The target is a plasmid stabilization protein from Balneolales, or possibly one domain of it. An antibody Fv is modelled against a site formed by its N-terminal strand and the helical stretches that follow. Every structure here is a computed prediction, and every outcome comes from assessing the modelled interface, with nothing measured.

Target sequence: MTFQYHPEAAKELTSSIEYYEDKSEGLGGEFLDEVEAAISLILTHPKTGSLITKEDRRILLNRFPYGLIYEFSNKMITINAVMHLSRRPKYWKSRK

Starting Fv: VH: EVQLVQSGAEVKKPGSSVKVSCKASGGTSKVYALSWVRQAPGQGLEWMGAIILLKDTANYAQKFQGRVTITADESTSTAYMELSSLRSEDTAVYYCARGLVIFQSIIYWGQGTLVTVSS VL: NFMLTQPHSVSESPGKTVTISCTRSSGGTSFYSMQWYQQRPGSAPTTVIYEFNKRPSGVPDRFSGSIDSSSNSASLTISGLKTEDEADYYCQSYDILKKLSVFGGGTKLTVL

The predicted pose of the binder on its target:
């Protein structure tokens, strides 16, 4: 099974880590830890995220108001968004 | 654009240690992974380990576990690789390489540092 | 741990297309990424493909990457081959769960 980020999701990840690190030293690392834990869960149990469309799944972070939006097909997992939950629903659909 | 500049070539005796530095310039992101990769004369690339700077955690290839230490000083934008108990087969060019945190996908490479281990 | 196998050498004429393969052995997890690096003689490596098929800024679009997960392999394709493309090419895989990287043995590309 393979794994990738959509380029815009990769940018969202980097920006979110920078945002939290700027708010408090070490907080960006804690955000990254939760993203890595969520990715590990997705990779071992690809269907654990709730379906939010026919093909797209979401898994929520614990301490941060974020979700990972991903799809699983053909032994590939693609992260399409690292989404702050206050953003417009489905803003990431154009990335497909 | 990020540039990585490494310390100069070194000649070392067997049994000693070497510490190679890698200073980053350009780019404003603090969110990256830094890898160390070596290449013996006439040979291919060999991954030694990597560090994620925000977490100050390093992972090492099993071959180097116990002999290599990778550290970083974010205040000076400088990373270090220290290899101890040097042997002649450790003669190589040592590269630092910088990339994305989650996948440690390398984007930028340093110029390389030749370390020669001879008696 | 796992190994990456590349052909030792490939050759092709200017203007043509070449494909370099990279195959993962058993022993790695199913959760990995694949990268490609170019190294000209006497120079440091440079990245031409990361995460299977993405190009860093400044890498021409005649460089492309692909994956065949059914055969546990990836490929680097160089179209419109130029003499400046003559170099050693390395694949590298990062195992996401093991947090370990491995390089392939390298492929010497000759442009005739």
């Amino acid at each position: 099974m393979t794994f990738q980020y959509h380029p815009e999701a990769a940018k969202e990840l980097t920006s979110s880590i920078e945002y939290y690190e700027d708010k408090s030293e070490g907080l960006g690392g804690e955000f990254l830890d939760e993203v890595e834990a969520a990715i590990s869960l997705i990779l071992t149990h690809p269907k654990t995220g709730s379906l939010i469309t026919k093909e797209d799944r979401r898994i929520l972070l614990n301490r941060f108001p974020y979700g990972l939006i991903y799809e699983f097909s053909n032994k590939m997992i693609t992260i399409n968004a690292v989404m702050h939950l206050s953003r417009r629903p489905k803003y990431w659909k154009s990335r497909k | 654009e990020v540039q990585l500049v490494q310390s100069g070539a070194e000649v070392k005796k067997p049994g000693s240690s070497v510490k190679v530095s890698c200073k980053a310039s350009g780019g404003t992101s603090k969110v990256y992974a830094l890898s160390w990769v070596r290449q013996a004369p006439g040979q291919g690339l060999e991954w030694m380990g990597a560090i994620i700077l925000l977490k100050d955690t390093a992972n090492y290839a099993q071959k180097f576990q116990g002999r290599v230490t990778i550290t970083a000083d974010e205040s000076t934008s400088t990373a270090y690789m220290e290899l101890s108990s040097l042997r002649s087969e450790d003669t190589a060019v040592y590269y630092c390489a910088r990339g994305l945190v989650i996948f440690q996908s390398i984007i930028y490479w340093g110029q390389g540092t030749l370390v020669t281990v001879s008696s | 741990n796992f190994m990456l196998t590349q052909p030792h050498s490939v050759s092709e004429s200017p203007g043509k297309t070449v494909t370099i393969s990279c195959t993962r052995s058993s022993g790695g997890t199913s959760f990995y990424s694949m990268q490609w690096y170019q190294q000209r003689p006497g120079s440091a490596p440079t990245t031409v493909i990361y995460e299977f098929n993405k190009r860093p800024s400044g890498v021409p679009d005649r460089f492309s990457g692909s994956i065949d997960s059914s055969s546990n392999s990836a490929s680097l394709t160089i179209s419109g081959l130029k003499t400046e493309d003559e170099a050693d090419y390395y694949c590298q895989s990062y195992d996401i769960l093991k947090k370990l990287s491995v390089f392939g043995g390298g492929t010497k590309l000759t442009v005739l």

Numbering is sequential along each chain and follows no antibody scheme. Binder residues are marked VH or VL, and the rest belong to the target.

The site has a hydrophobic surface that includes Phe3 and Tyr5 on the strand and Leu13, Ile17, Leu32, Ile39 and Leu43 on the helices, alongside acidic Glu18, Glu21, Asp33 and Glu36. In the starting design, CDR-H3 covers much of the hydrophobic surface, CDR-H1 and CDR-H2 meet the helices, and VL contacts the N-terminus and the region around Leu43. Each step makes one substitution in the baseline, the best design so far, and is compared with it.

## Step 1: VL position 54

Changing VL lysine 54 to arginine leaves computed binding about level. This CDR-L2 lysine hydrogen bonds to the backbone of Tyr5. Arginine keeps that bond, packs against Gln4 and hydrogen bonds to it, while VH Ile102 picks up Val35. The added contacts bring no clear benefit, and lysine stays.

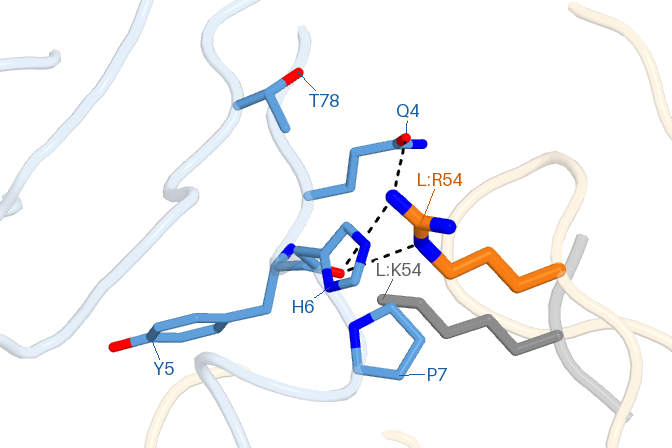
VL lysine 54 (gray) to arginine (orange), with target residues including Gln4, Tyr5 and His6 in blue. Each close-up shows one of several predicted models, with close polar atoms joined by dashes; a bond that most other predictions lack is treated as absent in the text.

## Step 2: VH position 55

With VH lysine 55 to tryptophan, computed binding goes down sharply. The CDR-H2 lysine lies against Leu32 and forms salt bridges with Asp33 and Glu36, a natural use of its hydrocarbon stem and charged tip. The tryptophan variant cannot be placed reliably, so its contacts are unknown. Lost charge pairing and added bulk are both plausible causes. The baseline keeps lysine.

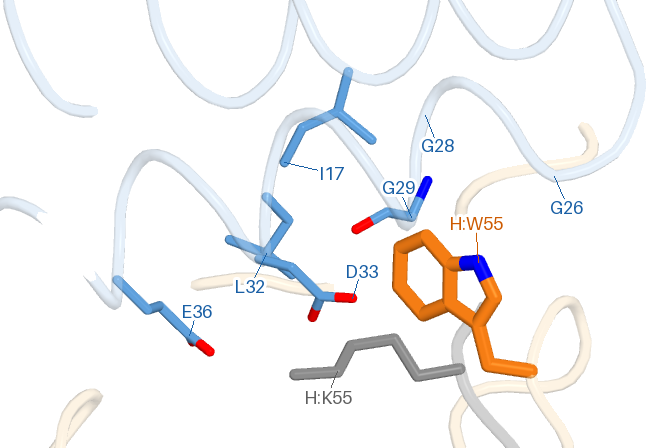
VH lysine 55 to tryptophan, with target Leu32, Asp33 and Glu36.

## Step 3: VH position 54

Computed binding goes up with VH leucine 54 to valine. Leucine at this CDR-H2 position touches only Glu21, whereas valine sits against Ile17, Glu21 and Gly29. The shorter side chain may settle closer to the helices, where glycine leaves room. The gain comes even though VH Ile102 loses contact with Glu36 and VL Ser30 loses its backbone hydrogen bond to Met1. Valine enters the baseline.

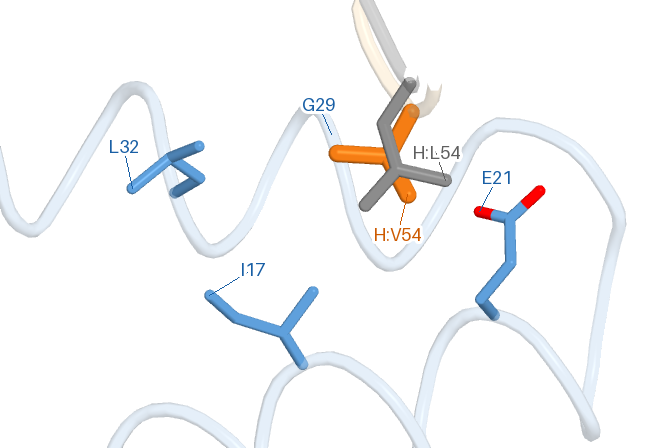
VH leucine 54 to valine, with target Ile17, Glu21, Gly29 and Leu32.

## Step 4: VL position 52

VL phenylalanine 52 to leucine makes little difference to computed binding. The CDR-L2 ring rests on Thr2, while leucine only grazes Phe3, and VL Ile96 gains a contact with Leu43. The ring's contact with Thr2 appears dispensable in this variant, but without an improvement phenylalanine remains.

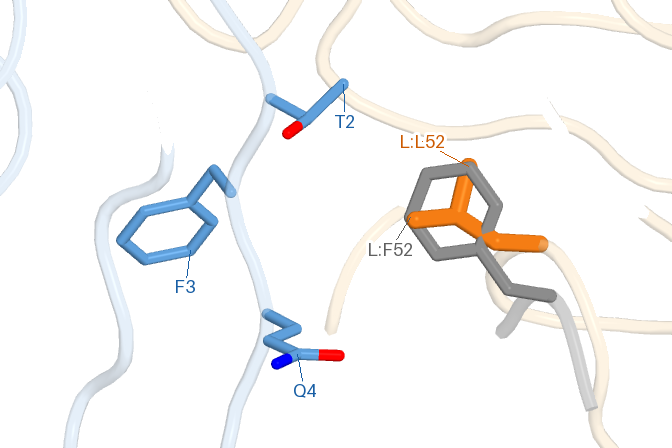
VL phenylalanine 52 to leucine, with target Thr2, Phe3 and Gln4.

## Step 5: VH position 31

VH valine 31 to aspartate sends computed binding far down. The CDR-H1 valine nestles against Thr14, Ile17 and Glu18. Aspartate holds no consistent contact, and the Fv shifts on the target. A carboxylate is probably a poor neighbour for both nonpolar Ile17 and acidic Glu18. Valine is retained.

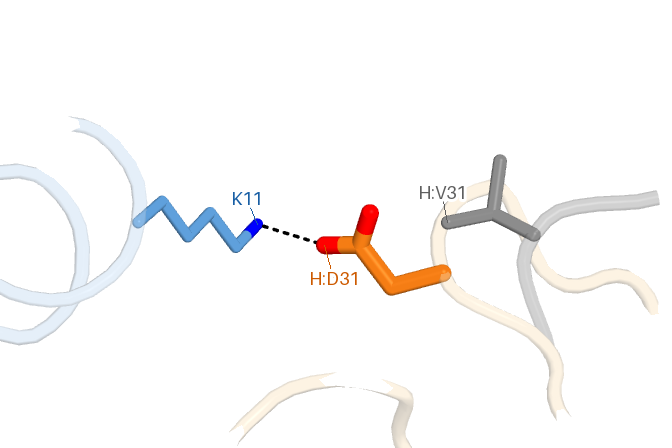
VH valine 31 to aspartate, with the previous binder overlaid on the new pose and target Lys11 drawn.

## Step 6: VL position 31

After VL phenylalanine 31 to methionine, computed binding holds steady. In the current baseline this CDR-L1 ring contacts Thr2 and Leu43, and methionine keeps only Leu43. A flexible nonpolar side chain seems to serve about as well as the ring. The substitution is not carried forward.

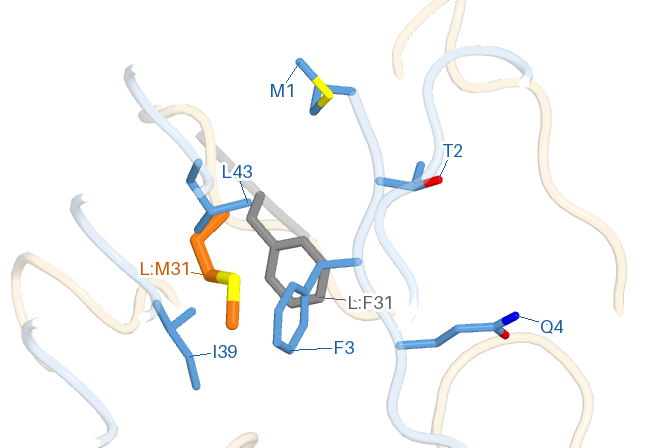
VL phenylalanine 31 to methionine, with target Met1, Thr2 and Leu43.

## Step 7: VH position 102

VH isoleucine 102 to tyrosine leaves computed binding essentially unchanged. In the baseline, this CDR-H3 isoleucine packs against Tyr5 and Leu13. Tyrosine preserves both contacts and extends to Ala10, suggesting that there is room for a ring but little reward for it. Isoleucine stays.

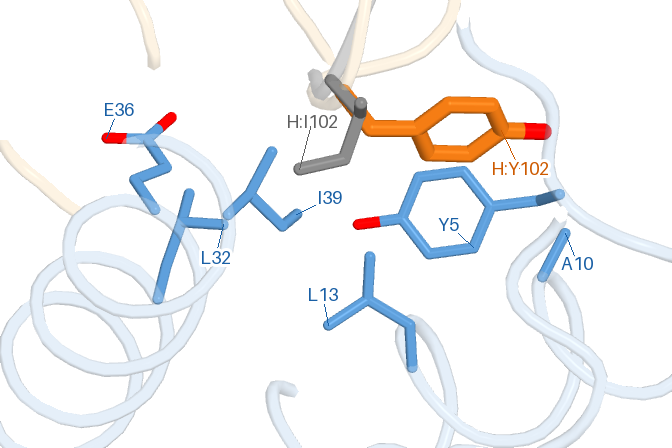
VH isoleucine 102 to tyrosine, with target Tyr5, Ala10 and Leu13.

## Step 8: VH position 30

Computed binding hardly moves with VH lysine 30 to tyrosine. The CDR-H1 lysine lies along Glu21 and forms a salt bridge with it. Tyrosine keeps the packing and trades the bridge for a hydrogen bond to Asp22. Nearby, VH Val54 gains Gly28 and VH Lys55 loses Leu32. These exchanges may roughly cancel, and the baseline stands.

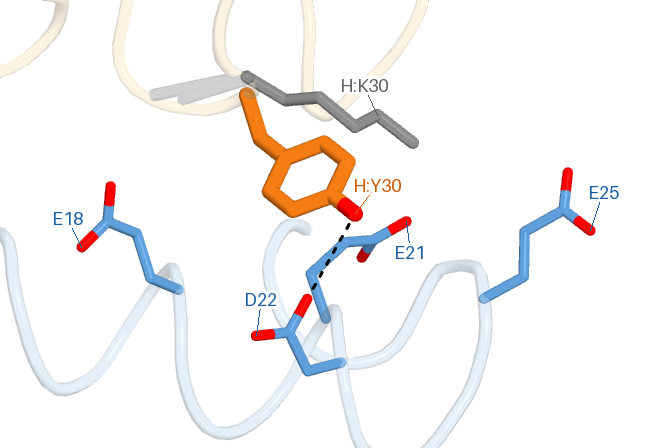
VH lysine 30 to tyrosine, with target Glu18, Glu21, Asp22 and Glu25.

## Step 9: VL position 32

VL tyrosine 32 to valine gives about the same computed binding. The CDR-L1 tyrosine only brushes Phe3 in the baseline. Valine packs against both Phe3 and Leu43, and VL Ser30 also reaches Leu43. The contacts do not explain why this fuller packing brings no gain. Tyrosine is kept.

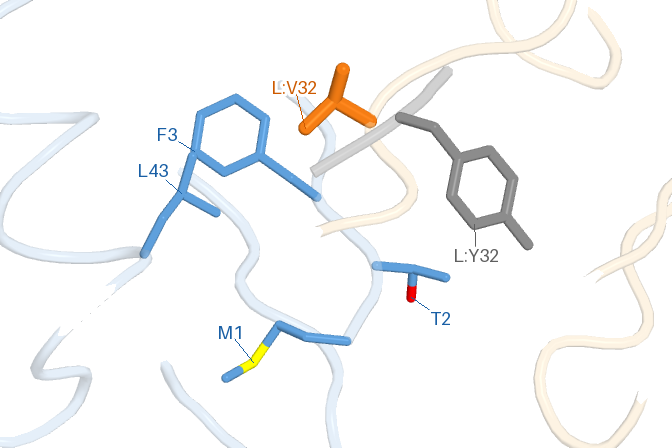
VL tyrosine 32 to valine, with target Thr2, Phe3 and Leu43.

## Step 10: VH position 31

On changing VH valine 31 to tyrosine, computed binding goes down steeply. The ring keeps Ile17 and Glu18 but exchanges Thr14 for Glu21, farther along the helix. VH Ser29 loses its hydrogen bond to Glu18, although VH Ile102 gains Leu32. Taken with the aspartate result, this suggests that the position needs a side chain both compact and nonpolar. Valine stays.

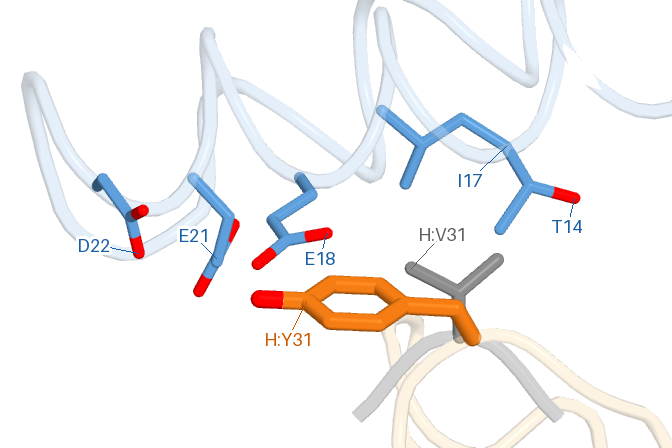
VH valine 31 to tyrosine, with target Thr14, Ile17, Glu18 and Glu21.

## Step 11: VH position 54

VH valine 54 to isoleucine brings computed binding down. Valine's packing against Ile17, Glu21 and Gly29 gives way to glancing contacts with Ile17, Gly28, Gly29 and Leu32, and VH Lys30 loses its salt bridge to Glu21. Both side chains branch next to the backbone, but isoleucine's extra carbon may prevent the same close seating. The baseline retains valine.

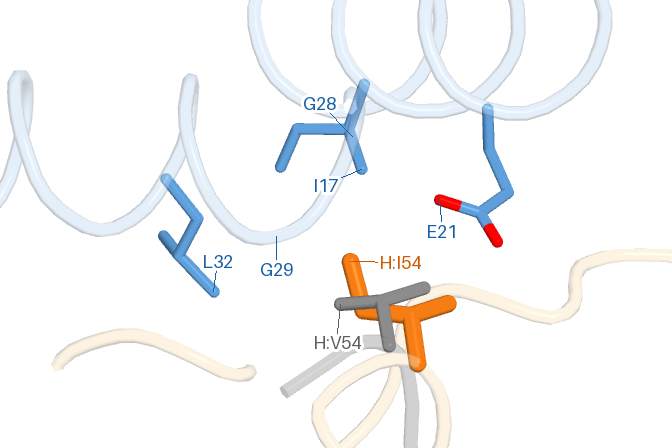
VH valine 54 to isoleucine, with target Ile17, Glu21, Gly28, Gly29 and Leu32.

## Step 12: VH position 100

With VH leucine 100 to aspartate, computed binding goes up. This CDR-H3 leucine has no lasting contact with the target, whereas aspartate hydrogen bonds to Tyr5. VH Val54 also gains Gly28, and VL Ile96 gains Leu43. The likely benefit is that an idle hydrophobic side chain becomes a polar one with a specific partner. Aspartate joins the baseline.

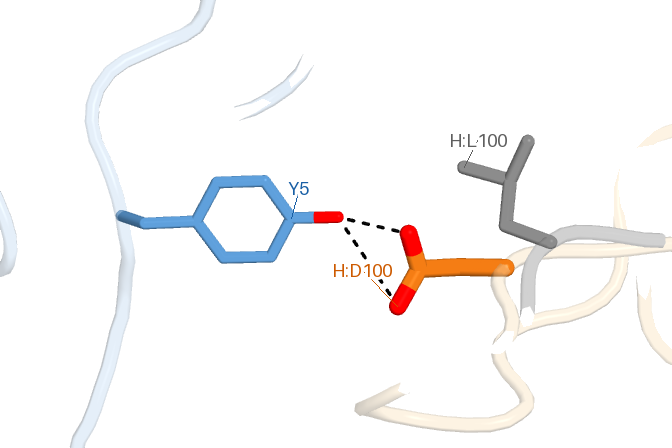
VH leucine 100 to aspartate, with target Tyr5.

## Step 13: VL position 31

VL phenylalanine 31 to valine has no clear effect on computed binding. The ring now touches Met1 and Leu43, and valine holds only Leu43. As with methionine, giving up the N-terminal contact seems to cost little while Leu43 stays covered. Phenylalanine remains.

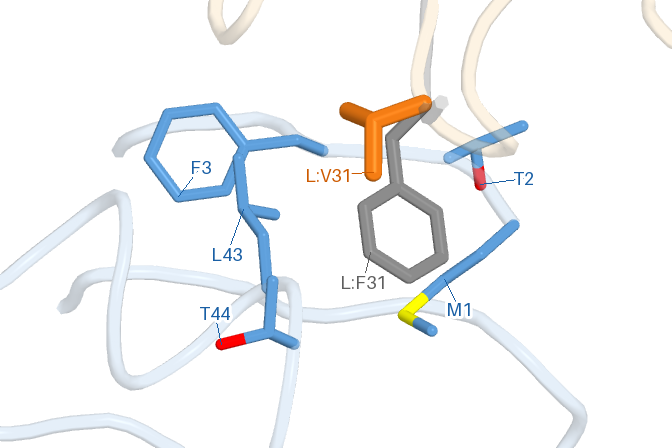
VL phenylalanine 31 to valine, with target Met1, Leu43 and Thr44.

## Step 14: VH position 103

VH phenylalanine 103 to leucine moves computed binding up. The CDR-H3 ring lies across Phe3, Gln4 and Tyr5. Leucine gives up Gln4 but keeps both aromatic partners, and neighbouring VH Ile102 now reaches Phe3. A smaller hydrophobic side chain may let the loop fit the strand better as a whole. Leucine is carried forward.

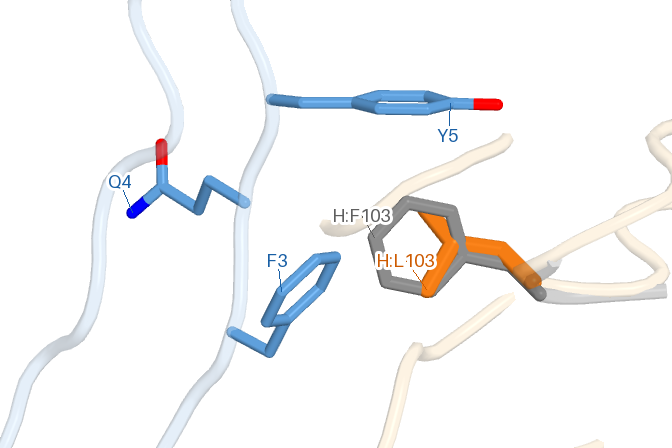
VH phenylalanine 103 to leucine, with target Phe3, Gln4 and Tyr5.

## Step 15: VH position 54

VH valine 54 to leucine, which restores the starting residue, leaves computed binding about even. Valine contacts Ile17, Glu21, Gly28 and Gly29, while leucine again touches only Glu21. A new backbone hydrogen bond between VL Tyr32 and Phe3 may compensate. Valine's advantage in step 3 therefore seems to depend on the rest of the interface. The baseline keeps valine.

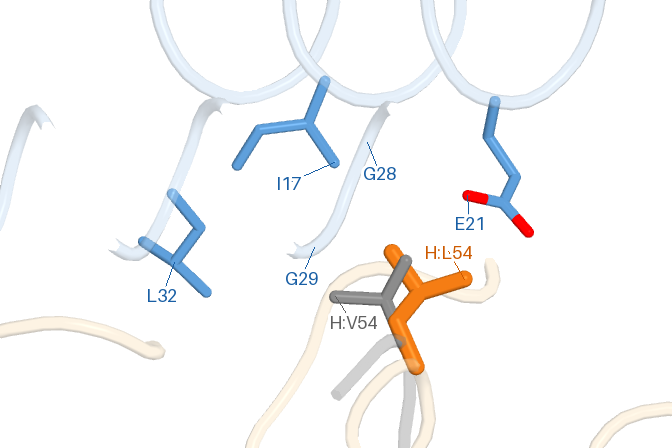
VH valine 54 to leucine, with target Ile17, Glu21, Gly28 and Gly29.

## Step 16: VL position 52

Computed binding goes down with VL phenylalanine 52 to alanine. The contact with Thr2 disappears, alanine finds no stable partner, and the Fv moves. VL gains contacts, with VL Tyr32 on Pro7, VL Ile96 on Tyr5 and a salt bridge from VL Lys99 to Glu36. However, VH Val31 loses Thr14, VH Val101 loses Leu32, and VH Asp100 loses its hydrogen bond to Tyr5. Since leucine is tolerated here, some bulk may help hold the Fv's orientation. Phenylalanine stays.

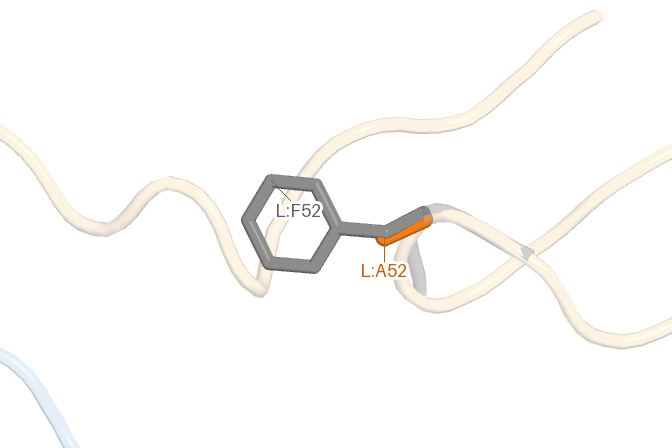
VL phenylalanine 52 to alanine, with the previous binder overlaid on the new pose and no target residue near enough to draw.

## What the target asks of a binder

The best design in the series carries three substitutions: VH leucine 54 to valine, VH leucine 100 to aspartate and VH phenylalanine 103 to leucine. Its computed binding is far above that of the start, and its interface is predicted with confidence.

Final Fv: VH: EVQLVQSGAEVKKPGSSVKVSCKASGGTSKVYALSWVRQAPGQGLEWMGAIILVKDTANYAQKFQGRVTITADESTSTAYMELSSLRSEDTAVYYCARGDVILQSIIYWGQGTLVTVSS VL: NFMLTQPHSVSESPGKTVTISCTRSSGGTSFYSMQWYQQRPGSAPTTVIYEFNKRPSGVPDRFSGSIDSSSNSASLTISGLKTEDEADYYCQSYDILKKLSVFGGGTKLTVL

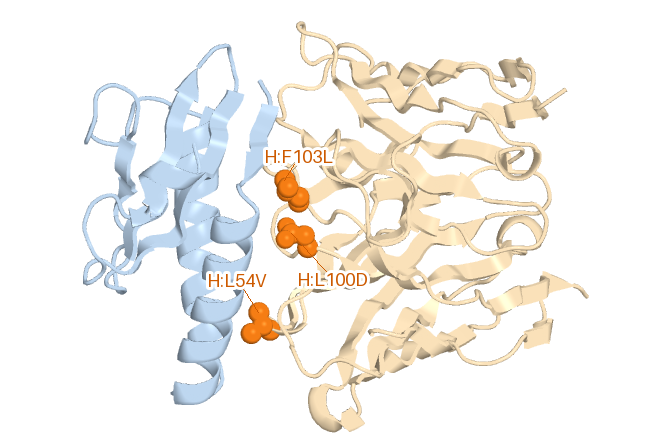
The final complex, with the target in pale blue, the binder in pale orange and side chains that differ from the start as orange spheres.

The predictions favor a mostly hydrophobic CDR-H3 contact surface with one well-placed polar group. VH Val101 covers Leu32, VH Ile102 spans Phe3, Tyr5, Leu13 and Ile39, and VH Leu103 meets Phe3 and Tyr5, where it does better than phenylalanine. VH Asp100 adds a hydrogen bond to Tyr5.

Along the helices, they favor compact, nonpolar valine at VH 31, with VH Ser29 hydrogen bonded to Glu18, and a positive side chain at VH 55 to pair with Asp33 and Glu36. Valine is the most dependable residue tried at VH 54, though leucine matches it in the final background. VH Glu74 sits near the like-charged Glu25, a possible liability that remains untested.

VL appears more tolerant. VL Ile96 and VL Leu97 provide hydrophobic cover around Leu43, VL 31 accepts several nonpolar side chains, and VL 52 does best with phenylalanine or leucine.

The predictions argue against aspartate or tyrosine at VH 31, tryptophan at VH 55, isoleucine at VH 54 and alanine at VL 52. Extra contacts alone, as seen at VL 32, VL 54 and VH 102, are not enough to raise computed binding.